Target, a putative acetyltransferase from Elusimicrobiota (possibly a single domain of the protein): MREKLKEKAPFVNSTAYVHKTAVIMGDVKVGENVSIWPGAVLRGDIAAIEVADNANIQDNAVIHVNYDFPSIIGKGTTLGHNAIVHGGKIGANCLIGMGAIVLESEVGDNCIIGAGSVVTAGKKIPPGSLVLGSPAKIVRELTEDEVNGIIKNAKEYIELGKHYKEYAEEV

Starting design, a 67-residue minibinder: QSMREREIRMLRQEMRIVEEYIEQLERELADDDGGDGSESRREKREAIADMQEQLAELRVQLADLQR

Modelled complex:
């Protein structure tokens, strides 16, 4: 682990829930009503990480960066269990499925990257896309119900995060 | 409990997405009478196999959550 004395410190909005086992290092900005769950790792050492309002970063998910490739997680986006974002921009209201990997790519608003998919570097995924496979391919547009499902899930995680903040006490 | 129920719901949604894609590819193979050639059909069969493997993994995860 790097020393914190001379490194940029994370900025975490007071409304966010961050589990005590999560690791947040360096230049990381966490927005309003974000929840970050057990074992997540956000390391903004080479470039910045931004997690926009209402996003949730689930158990054991990893956000890292690369030289010239900051990582941006858009508003209301879900980063599923064990998912990896390694540089690039994820739009608003996306679902990055469990165990999916997104490398140095741009993902538009309202997308699903299906569980276990691998988005290789340099991709530009249009808004409203369903993306599956390893290597990943755009397979169709999302339905309105699928987009609404993403939004509903993110809202549930906001409420869950508020509950965990209130429950976490001294003892 | 509440957390487990949400995980199950999300996992089932991801399984449904994979299942529907498999069905789409199977339908395309049934309707494709060779216009695209053997390589296109091979790519679709490989995608189905990959998705079936992913679905099997998701089923294991679902079973673990329901125990």
């Amino acid at each position: 682990m790097r020393e914190k004395l001379k490194e940029k410190a994370p900025f975490v909005n007071s409304t966010a829930y961050v589990h005590k086992t999560a690791v947040i290092m360096g230049d990381v900005k966490v927005g309003e009503n974000v929840s970050i769950w057990p074992g997540a790792v956000l390391r903004g050492d080479i470039a910045a990480i931004e997690v926009a309002d209402n996003a949730n970063i689930q158990d054991n998910a990893v956000i890292h960066v690369n030289y010239d490739f900051p990582s941006i997680i858009g508003k209301g986006t879900t980063l599923g269990h064990n998912a990896i974002v390694h540089g690039g921009k994820i739009g608003a209201n996306c679902l990055i499925g469990m165990g999916a990997i997104v490398l140095e790519s741009e993902v538009g608003d309202n997308c699903i990257i299906g569980a276990g998919s691998v988005v290789t570097a340099g991709k530009k995924i249009p808004p409203g896309s369903l993306v599956l496979g390893s290597p990943a391919k755009i397979v169709r547009e999302l339905t309105e119900d699928e987009v609404n499902g993403i939004i509903k899930n993110a809202k549930e995680y906001i409420e869950l995060g508020k509950h965990y903040k209130e429950y976490a006490e001294e003892v | 409990q509440s957390m487990r129920e949400r995980e199950i719901r999300m996992l089932r949604q991801e399984m449904r997405i994979v299942e529907e894609y498999i069905e789409q590819l199977e339908r395309e193979l049934a309707d494709d009478d060779g216009g695209d050639g053997s390589e296109s059909r091979r790519e679709k069969r490989e995608a189905i196999a990959d998705m079936q493997e992913q679905l099997a993994e998701l089923r294991v995860q679902l079973a673990d959550l329901q125990r």

The site ran across target loops bearing Trp37, His81, Met98 and Ala115, a hydrophobic strand patch around Leu130 and Leu132, and a helical stretch from Glu146 to Tyr164. The binder's first helix made most of the contacts, while its second met target Ala115 and Leu132. All structures and binding outcomes here were computed, and none was tested by experiment.

## Variant 1

Met51→Tyr + Leu58→Phe put aromatic rings on the second helix, where Met51 had rested against target Leu132 and Leu58 against target Ala115. The pair was predicted to weaken binding, and the complex could not be modelled with confidence. Either ring may have been too bulky for the gap.

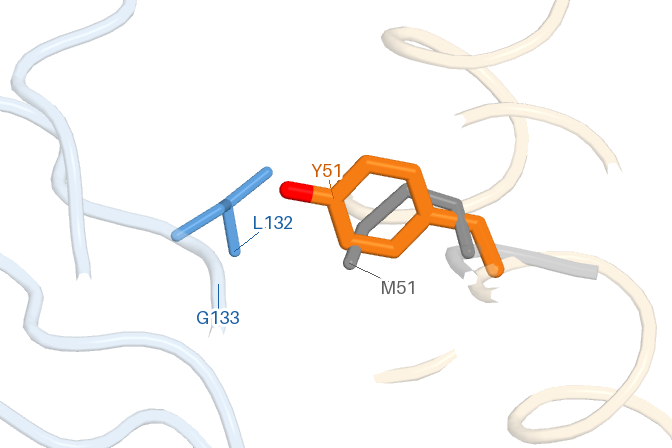
Met51→Tyr beside target Leu132 and Gly133, with the old side chain gray, the new one orange and target residues blue. Only one of the repeated predictions is pictured each time, with dashes for its possible hydrogen bonds; a bond that most other predictions lack is treated as absent in the text.

## Variant 2

Tyr21→Glu replaced a first-helix ring that lay against target Leu132 and Val139. This was expected to reduce affinity. No reliable binding geometry emerged, but a short, charged side chain would probably cover these nonpolar residues poorly.

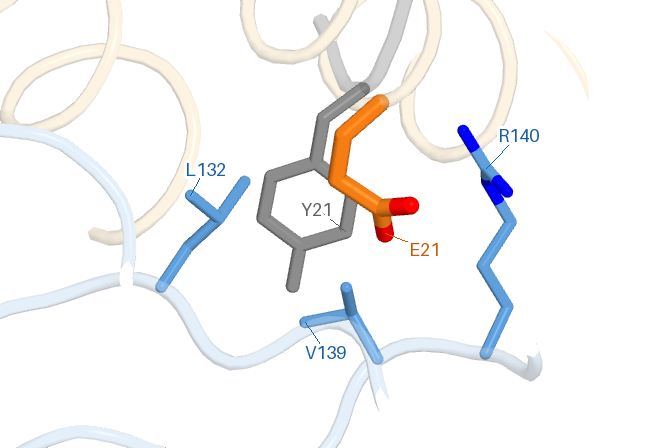
Tyr21→Glu with target Leu132, Val139 and Arg140.

## Variant 3

Met3→Ala + Met10→Glu removed two methionines from the first helix. Met3 had touched target Trp37 and Tyr164, and Met10 had touched target Leu95 and Asn153. The edits were predicted to be tolerated, and the parent sequence stayed as it was.

Ala3 only grazed Tyr164, but Glu10 hydrogen-bonded to target Tyr157 and leaned against it, as binder Arg6 now also did. Binder Glu7 no longer sat close to the like charge of target Asp59. These gains may have offset the lost nonpolar contact.

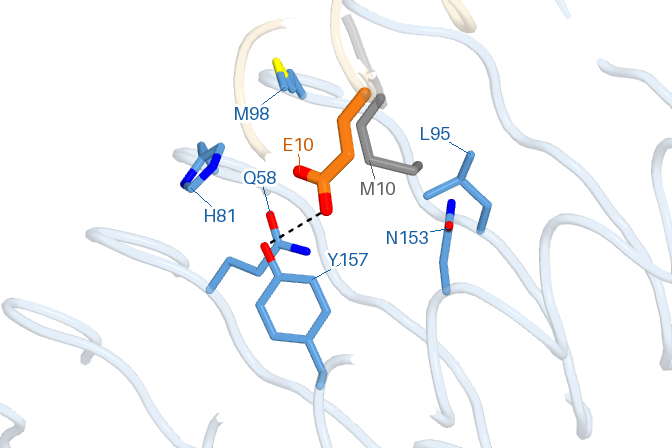
Met10→Glu among target His81, Leu95, Met98, Asn153 and Tyr157.

## Variant 4

Ile17→Ala trimmed a first-helix side chain nestled against target Ile112, Leu130 and Leu132. Binding was predicted to be impaired, and the binder's placement became uncertain. A methyl group was probably too small to fill this hydrophobic patch.

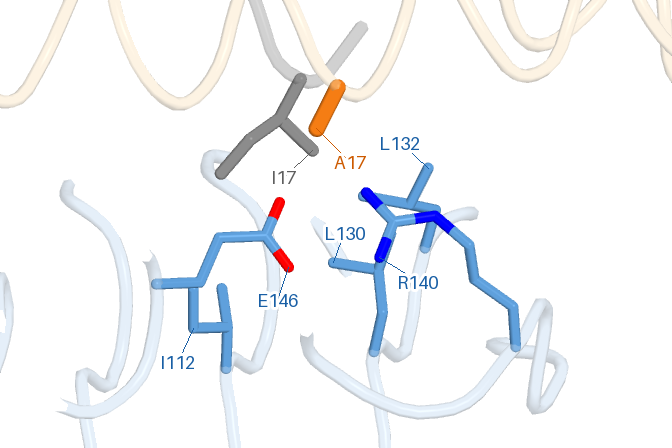
Ile17→Ala with target Ile112, Leu130 and Leu132.

## Variant 5

Glu7→Asn + Arg9→Ala + Tyr21→Phe + Gln61→Asn touched both helices. Glu7 had hydrogen-bonded to target His81, Arg9 had formed a salt bridge with target Glu156, Tyr21 had covered target Leu132 and Val139, and Gln61 had brushed target Met98. The combination was predicted to be damaging. With several edits and no trustworthy model of the complex, the cause could not be assigned.

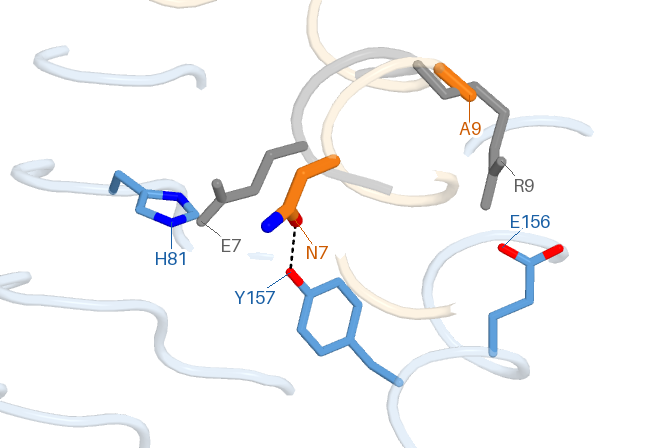
Glu7→Asn and Arg9→Ala with target His81, Glu156 and Tyr157.

## Variant 6

Met51→Ile swapped the flexible chain beside target Leu132 for a branched one of similar size. The swap was predicted to weaken binding and left the docking unresolved. Hydrophobicity alone seemed insufficient here, and methionine's reach or flexibility may have mattered.

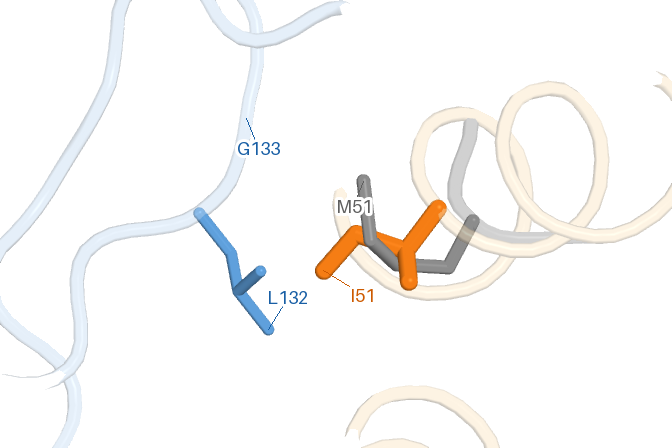
Met51→Ile next to target Leu132 and Gly133.

## Variant 7

Met51→Thr placed a smaller, polar residue at the same contact with target Leu132. Affinity was expected to fall, and no dependable complex was obtained. Like isoleucine, threonine branches close to the backbone, so it may have suited the helix less well or fallen short of the target.

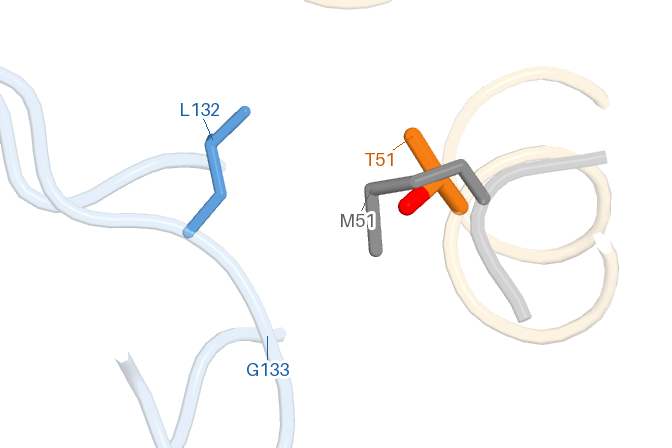
Met51→Thr next to target Leu132 and Gly133.

## Variant 8

Glu14→Arg + Gln61→Glu changed a charge on each helix. Glu14 had lain against target Gly97 and Ala115, hydrogen-bonding to the backbone of Met98 and Ala115, whereas Gln61 had scarcely reached Met98. The pair was predicted to impair binding severely, with no credible docking. Arginine cannot accept hydrogen bonds from backbone amides as a carboxylate does, which made it the likelier cause, though it was not tested alone.

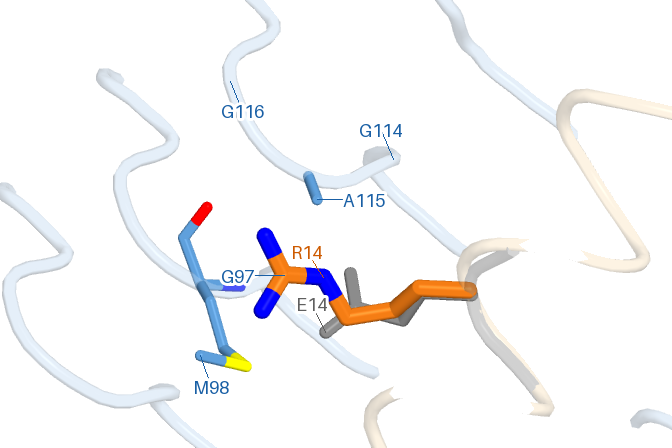
Glu14→Arg overlaid on the parent's pose, with target Gly97, Met98 and Ala115.

## Variant 9

Leu11→Met + Glu20→Asp made conservative swaps in the first helix. Leu11 had touched target Met98, and Glu20 had formed a salt bridge with target Arg140 while sitting near target Glu146. Predicted binding was essentially unchanged, and neither edit was kept.

Met11 preserved the contact with Met98, while the shorter Asp20 held no lasting contact. Relief from the repulsion of Glu146 may have balanced the lost salt bridge.

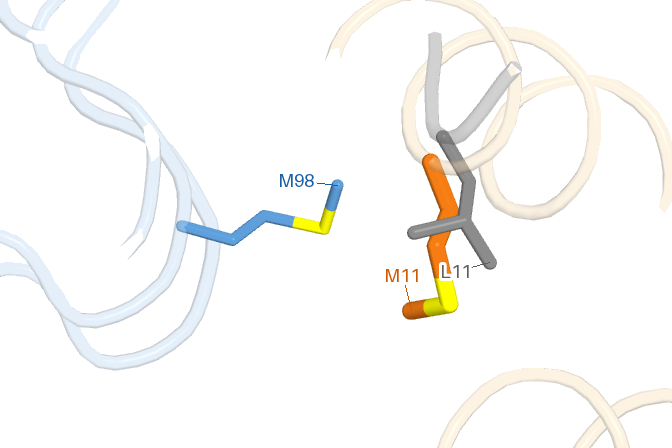
Leu11→Met against target Met98.

## Variant 10

Met3→Pro + Tyr21→Ser altered both ends of the first helix's binding face, where Met3 had met target Trp37 and Tyr164 and Tyr21 had met target Leu132 and Val139. This was expected to reduce affinity, and the binding mode was left unclear. Since alanine at position 3 had been tolerated in variant 3, loss of the ring seemed the likelier cause, although proline could also have disturbed the helix.

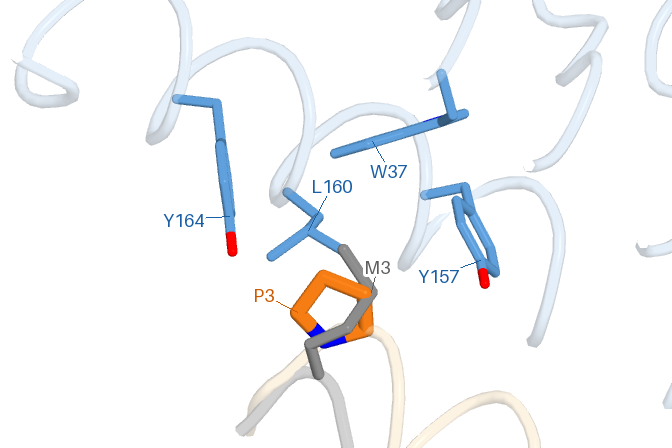
Met3→Pro with target Trp37, Tyr157, Leu160 and Tyr164.

## Variant 11

Gln61→Met made a second-helix residue nonpolar where it had only skimmed target Met98. The edit was predicted to be neutral and was not carried forward. Methionine made equally little contact, suggesting that this position lay at the fringe of the interface.

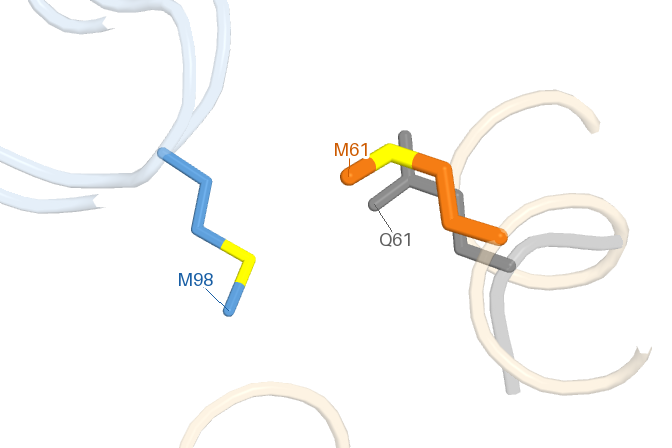
Gln61→Met near target Met98.

## Variant 12

Glu14→Asp + Leu58→Glu shortened the side chain bonded to the backbone of target Met98 and Ala115, and added a charge where Leu58 had rested on Ala115. Together they were predicted to be damaging, and the modelled arrangement was unreliable. Aspartate may have fallen short of the backbone, or the neighbouring acids may have repelled each other.

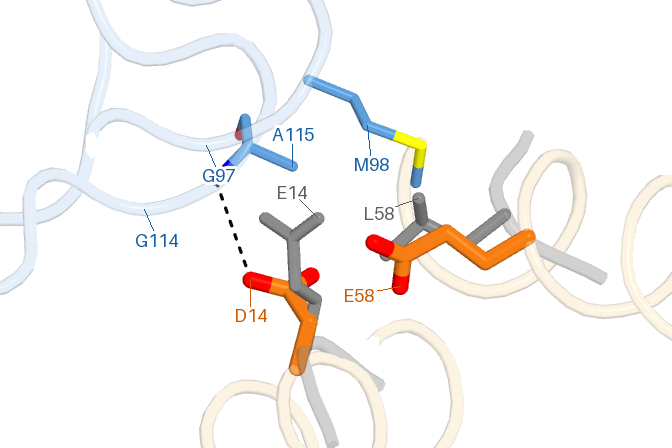
Glu14→Asp and Leu58→Glu around target Gly97, Met98 and Ala115.

## Variant 13

Gln54→Thr shortened a second-helix residue that had touched target Ala115 and hydrogen-bonded to its backbone. The edit was predicted to strengthen binding, and it entered the parent sequence.

Thr54 still sat against Ala115 but lacked the hydrogen bond. Binder Glu20 was no longer close to target Glu146, while binder Glu7 and Met10 lost their packing with target His81 and Leu95, respectively. The contacts did not clearly explain the gain, though a compact residue may have let the binder settle better against the loop.

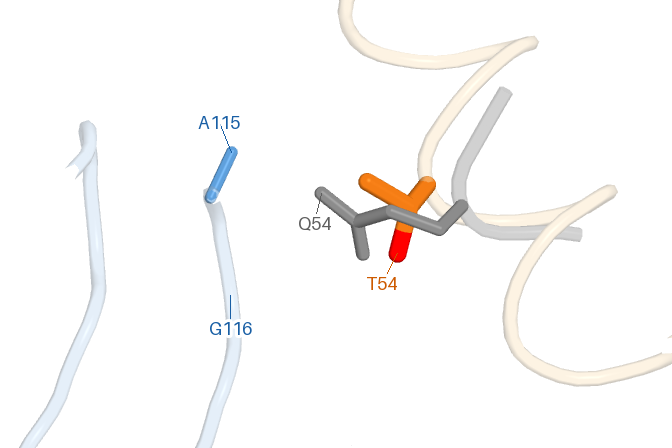
Gln54→Thr beside target Ala115 and Gly116.

## Variant 14

Arg9→Tyr + Glu14→Arg edited the first helix of the new parent. Arg9 had paired with target Glu156 near the like charge of target Lys152, and Glu14 had touched target Met98 and bonded to its backbone. Affinity was expected to drop sharply, and no convincing complex was found. Arg14 was shared with variant 8, which pointed again to the loss of the glutamate without isolating it.

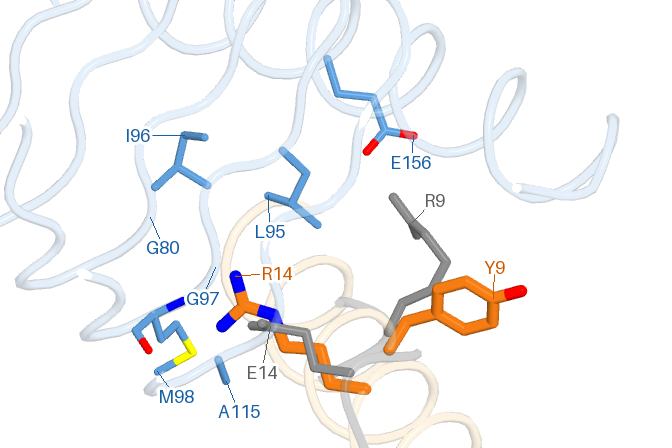
Glu14→Arg and Arg9→Tyr superimposed on the parent's pose, with target Gly97, Met98, Ala115 and Glu156.

## Variant 15

Ile17→Phe + Asp50→Tyr added a ring to each helix. In this parent, Ile17 had contacted target Leu130 and Leu132, while Asp50 had hardly reached target Ser134. The pair was expected to enhance affinity greatly, and both edits joined the parent sequence.

Phe17 spread across target Ile112, Leu130 and Glu146. Tyr50 lay against target Gly133 and Ser134 and hydrogen-bonded to the backbone of target Gly116. Fuller coverage of the hydrophobic patch would fit the result with Ala17, and glycine-containing loops leave exposed backbone for a ring to rest on. The share owed to each edit remained unknown.

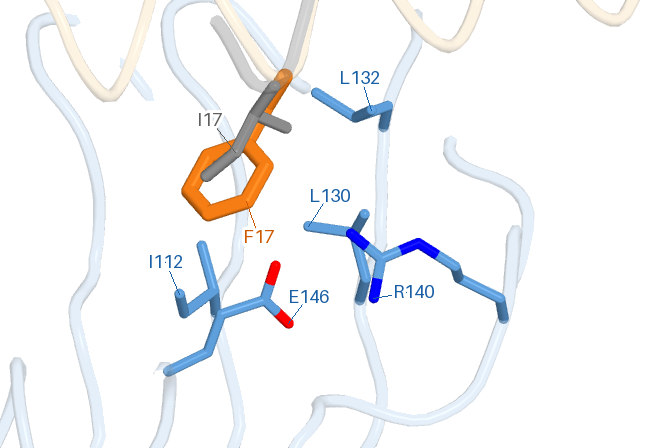
Ile17→Phe with target Ile112, Leu130, Leu132 and Glu146.

## Variant 16

Glu20→Leu removed the acid that formed a salt bridge with target Arg140. This single edit was predicted to weaken binding greatly, leaving the binder's position in doubt. Asp20 had been tolerated without the bridge in an earlier parent, so the trouble may have been losing the negative charge altogether, or placing a nonpolar group among charged residues.

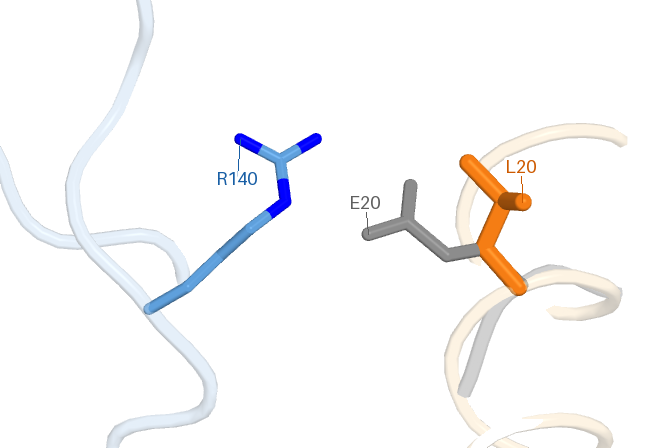
Glu20→Leu laid over the parent's pose, beside target Arg140.

## Variant 17

Arg6→Met + Glu14→Tyr + Glu20→His + Leu58→Asn replaced residues along much of the interface. Arg6 and Glu20 had formed salt bridges with target Glu156 and Arg140, respectively. Glu14 had bonded to the backbone of target Met98 and Ala115, and Leu58 had touched Ala115. The set was predicted to be highly damaging and gave no well-defined complex. Losing either glutamate would fit the earlier results, but no edit could be singled out.

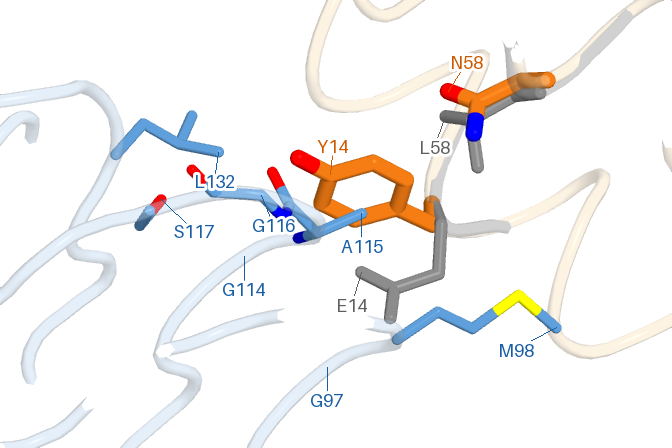
Glu14→Tyr and Leu58→Asn overlaid on the parent's pose, with target Met98, Ala115 and Leu132.

## Variant 18

Met3→Leu + Glu7→Asp + Arg9→Trp + Val18→Ala reworked the first helix. Met3 had touched target Trp37 and Leu160, Glu7 had hydrogen-bonded to target His81, Arg9 had paired with target Glu156, and Val18 had grazed target Leu132. The combination was predicted to improve binding, and all four edits were kept.

Leu3 fitted among target Trp37, Tyr157, Leu160 and Tyr164. Asp7 retained the bond to His81 and also pressed against it, Trp9 lay on target Gly149 and Asn153, and Ala18 made no persistent contact. Binder Ser2 now met Leu160, binder Arg6 hydrogen-bonded to Asn153, and binder Met10 left Asn153 and gained target Gly80. Broader packing probably outweighed the lost salt bridge, though no edit was tested separately.

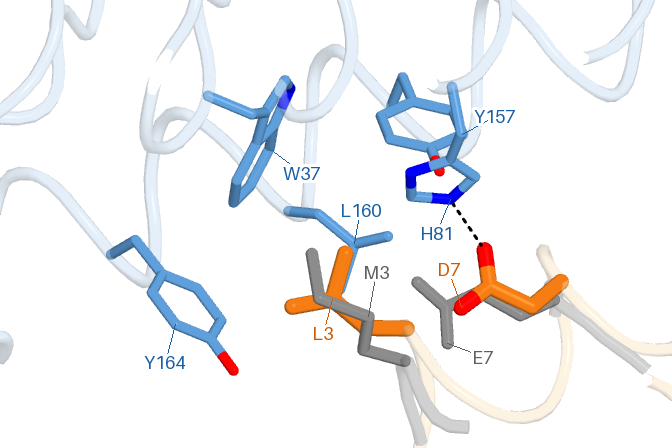
Met3→Leu and Glu7→Asp with target Trp37, His81, Tyr157, Leu160 and Tyr164.

## Final design

Variant 18 was the best design overall: QSLRERDIWMLRQEMRFAEEYIEQLERELADDDGGDGSESRREKREAIAYMQETLAELRVQLADLQR

It carried Met3→Leu + Glu7→Asp + Arg9→Trp + Ile17→Phe + Val18→Ala + Asp50→Tyr + Gln54→Thr. Its interface was modelled with confidence, and it was predicted to bind far better than the starting design.

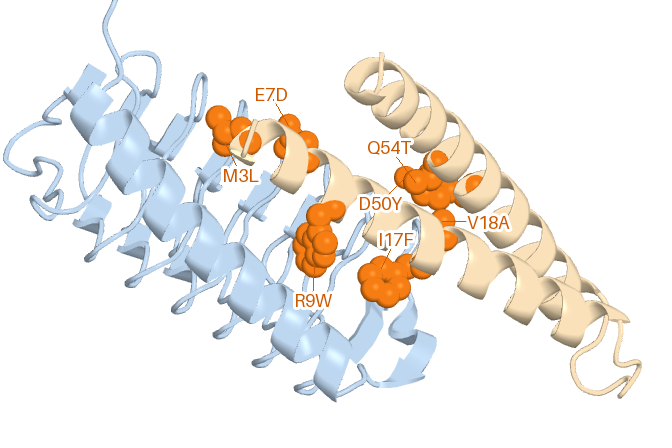
The final complex, with the target pale blue, the binder pale orange and side chains that differ from the start as orange spheres.

## What the target favored

The predictions favored large side chains over the target's hydrophobic strands: binder Phe17 on Ile112, Leu130 and Leu132, and binder Tyr21 on Leu132 and Val139. At the target's Met98 and Ala115 loops, they favored Glu14 bonding to the backbone, with compact Thr54 and nonpolar Leu11 and Leu58 nearby. Every variant that replaced Glu14 or Leu58 fared worse, although always alongside other edits. Binder position 20 preferred an acid near target Arg140.

Other features were favored as parts of combinations: binder Tyr50 against target Gly116, Gly133 and Ser134, Leu3 in the aromatic cluster around target Trp37, Asp7 at target His81, and Trp9 on the target's helix.

The clearest edits to avoid were shrinking binder position 17, putting an acid at 21, making 20 nonpolar, and placing isoleucine or threonine at 51, even though Met51 was not among the final design's contacts. Binder positions 10, 11 and 61 each accepted a substitution with little predicted effect.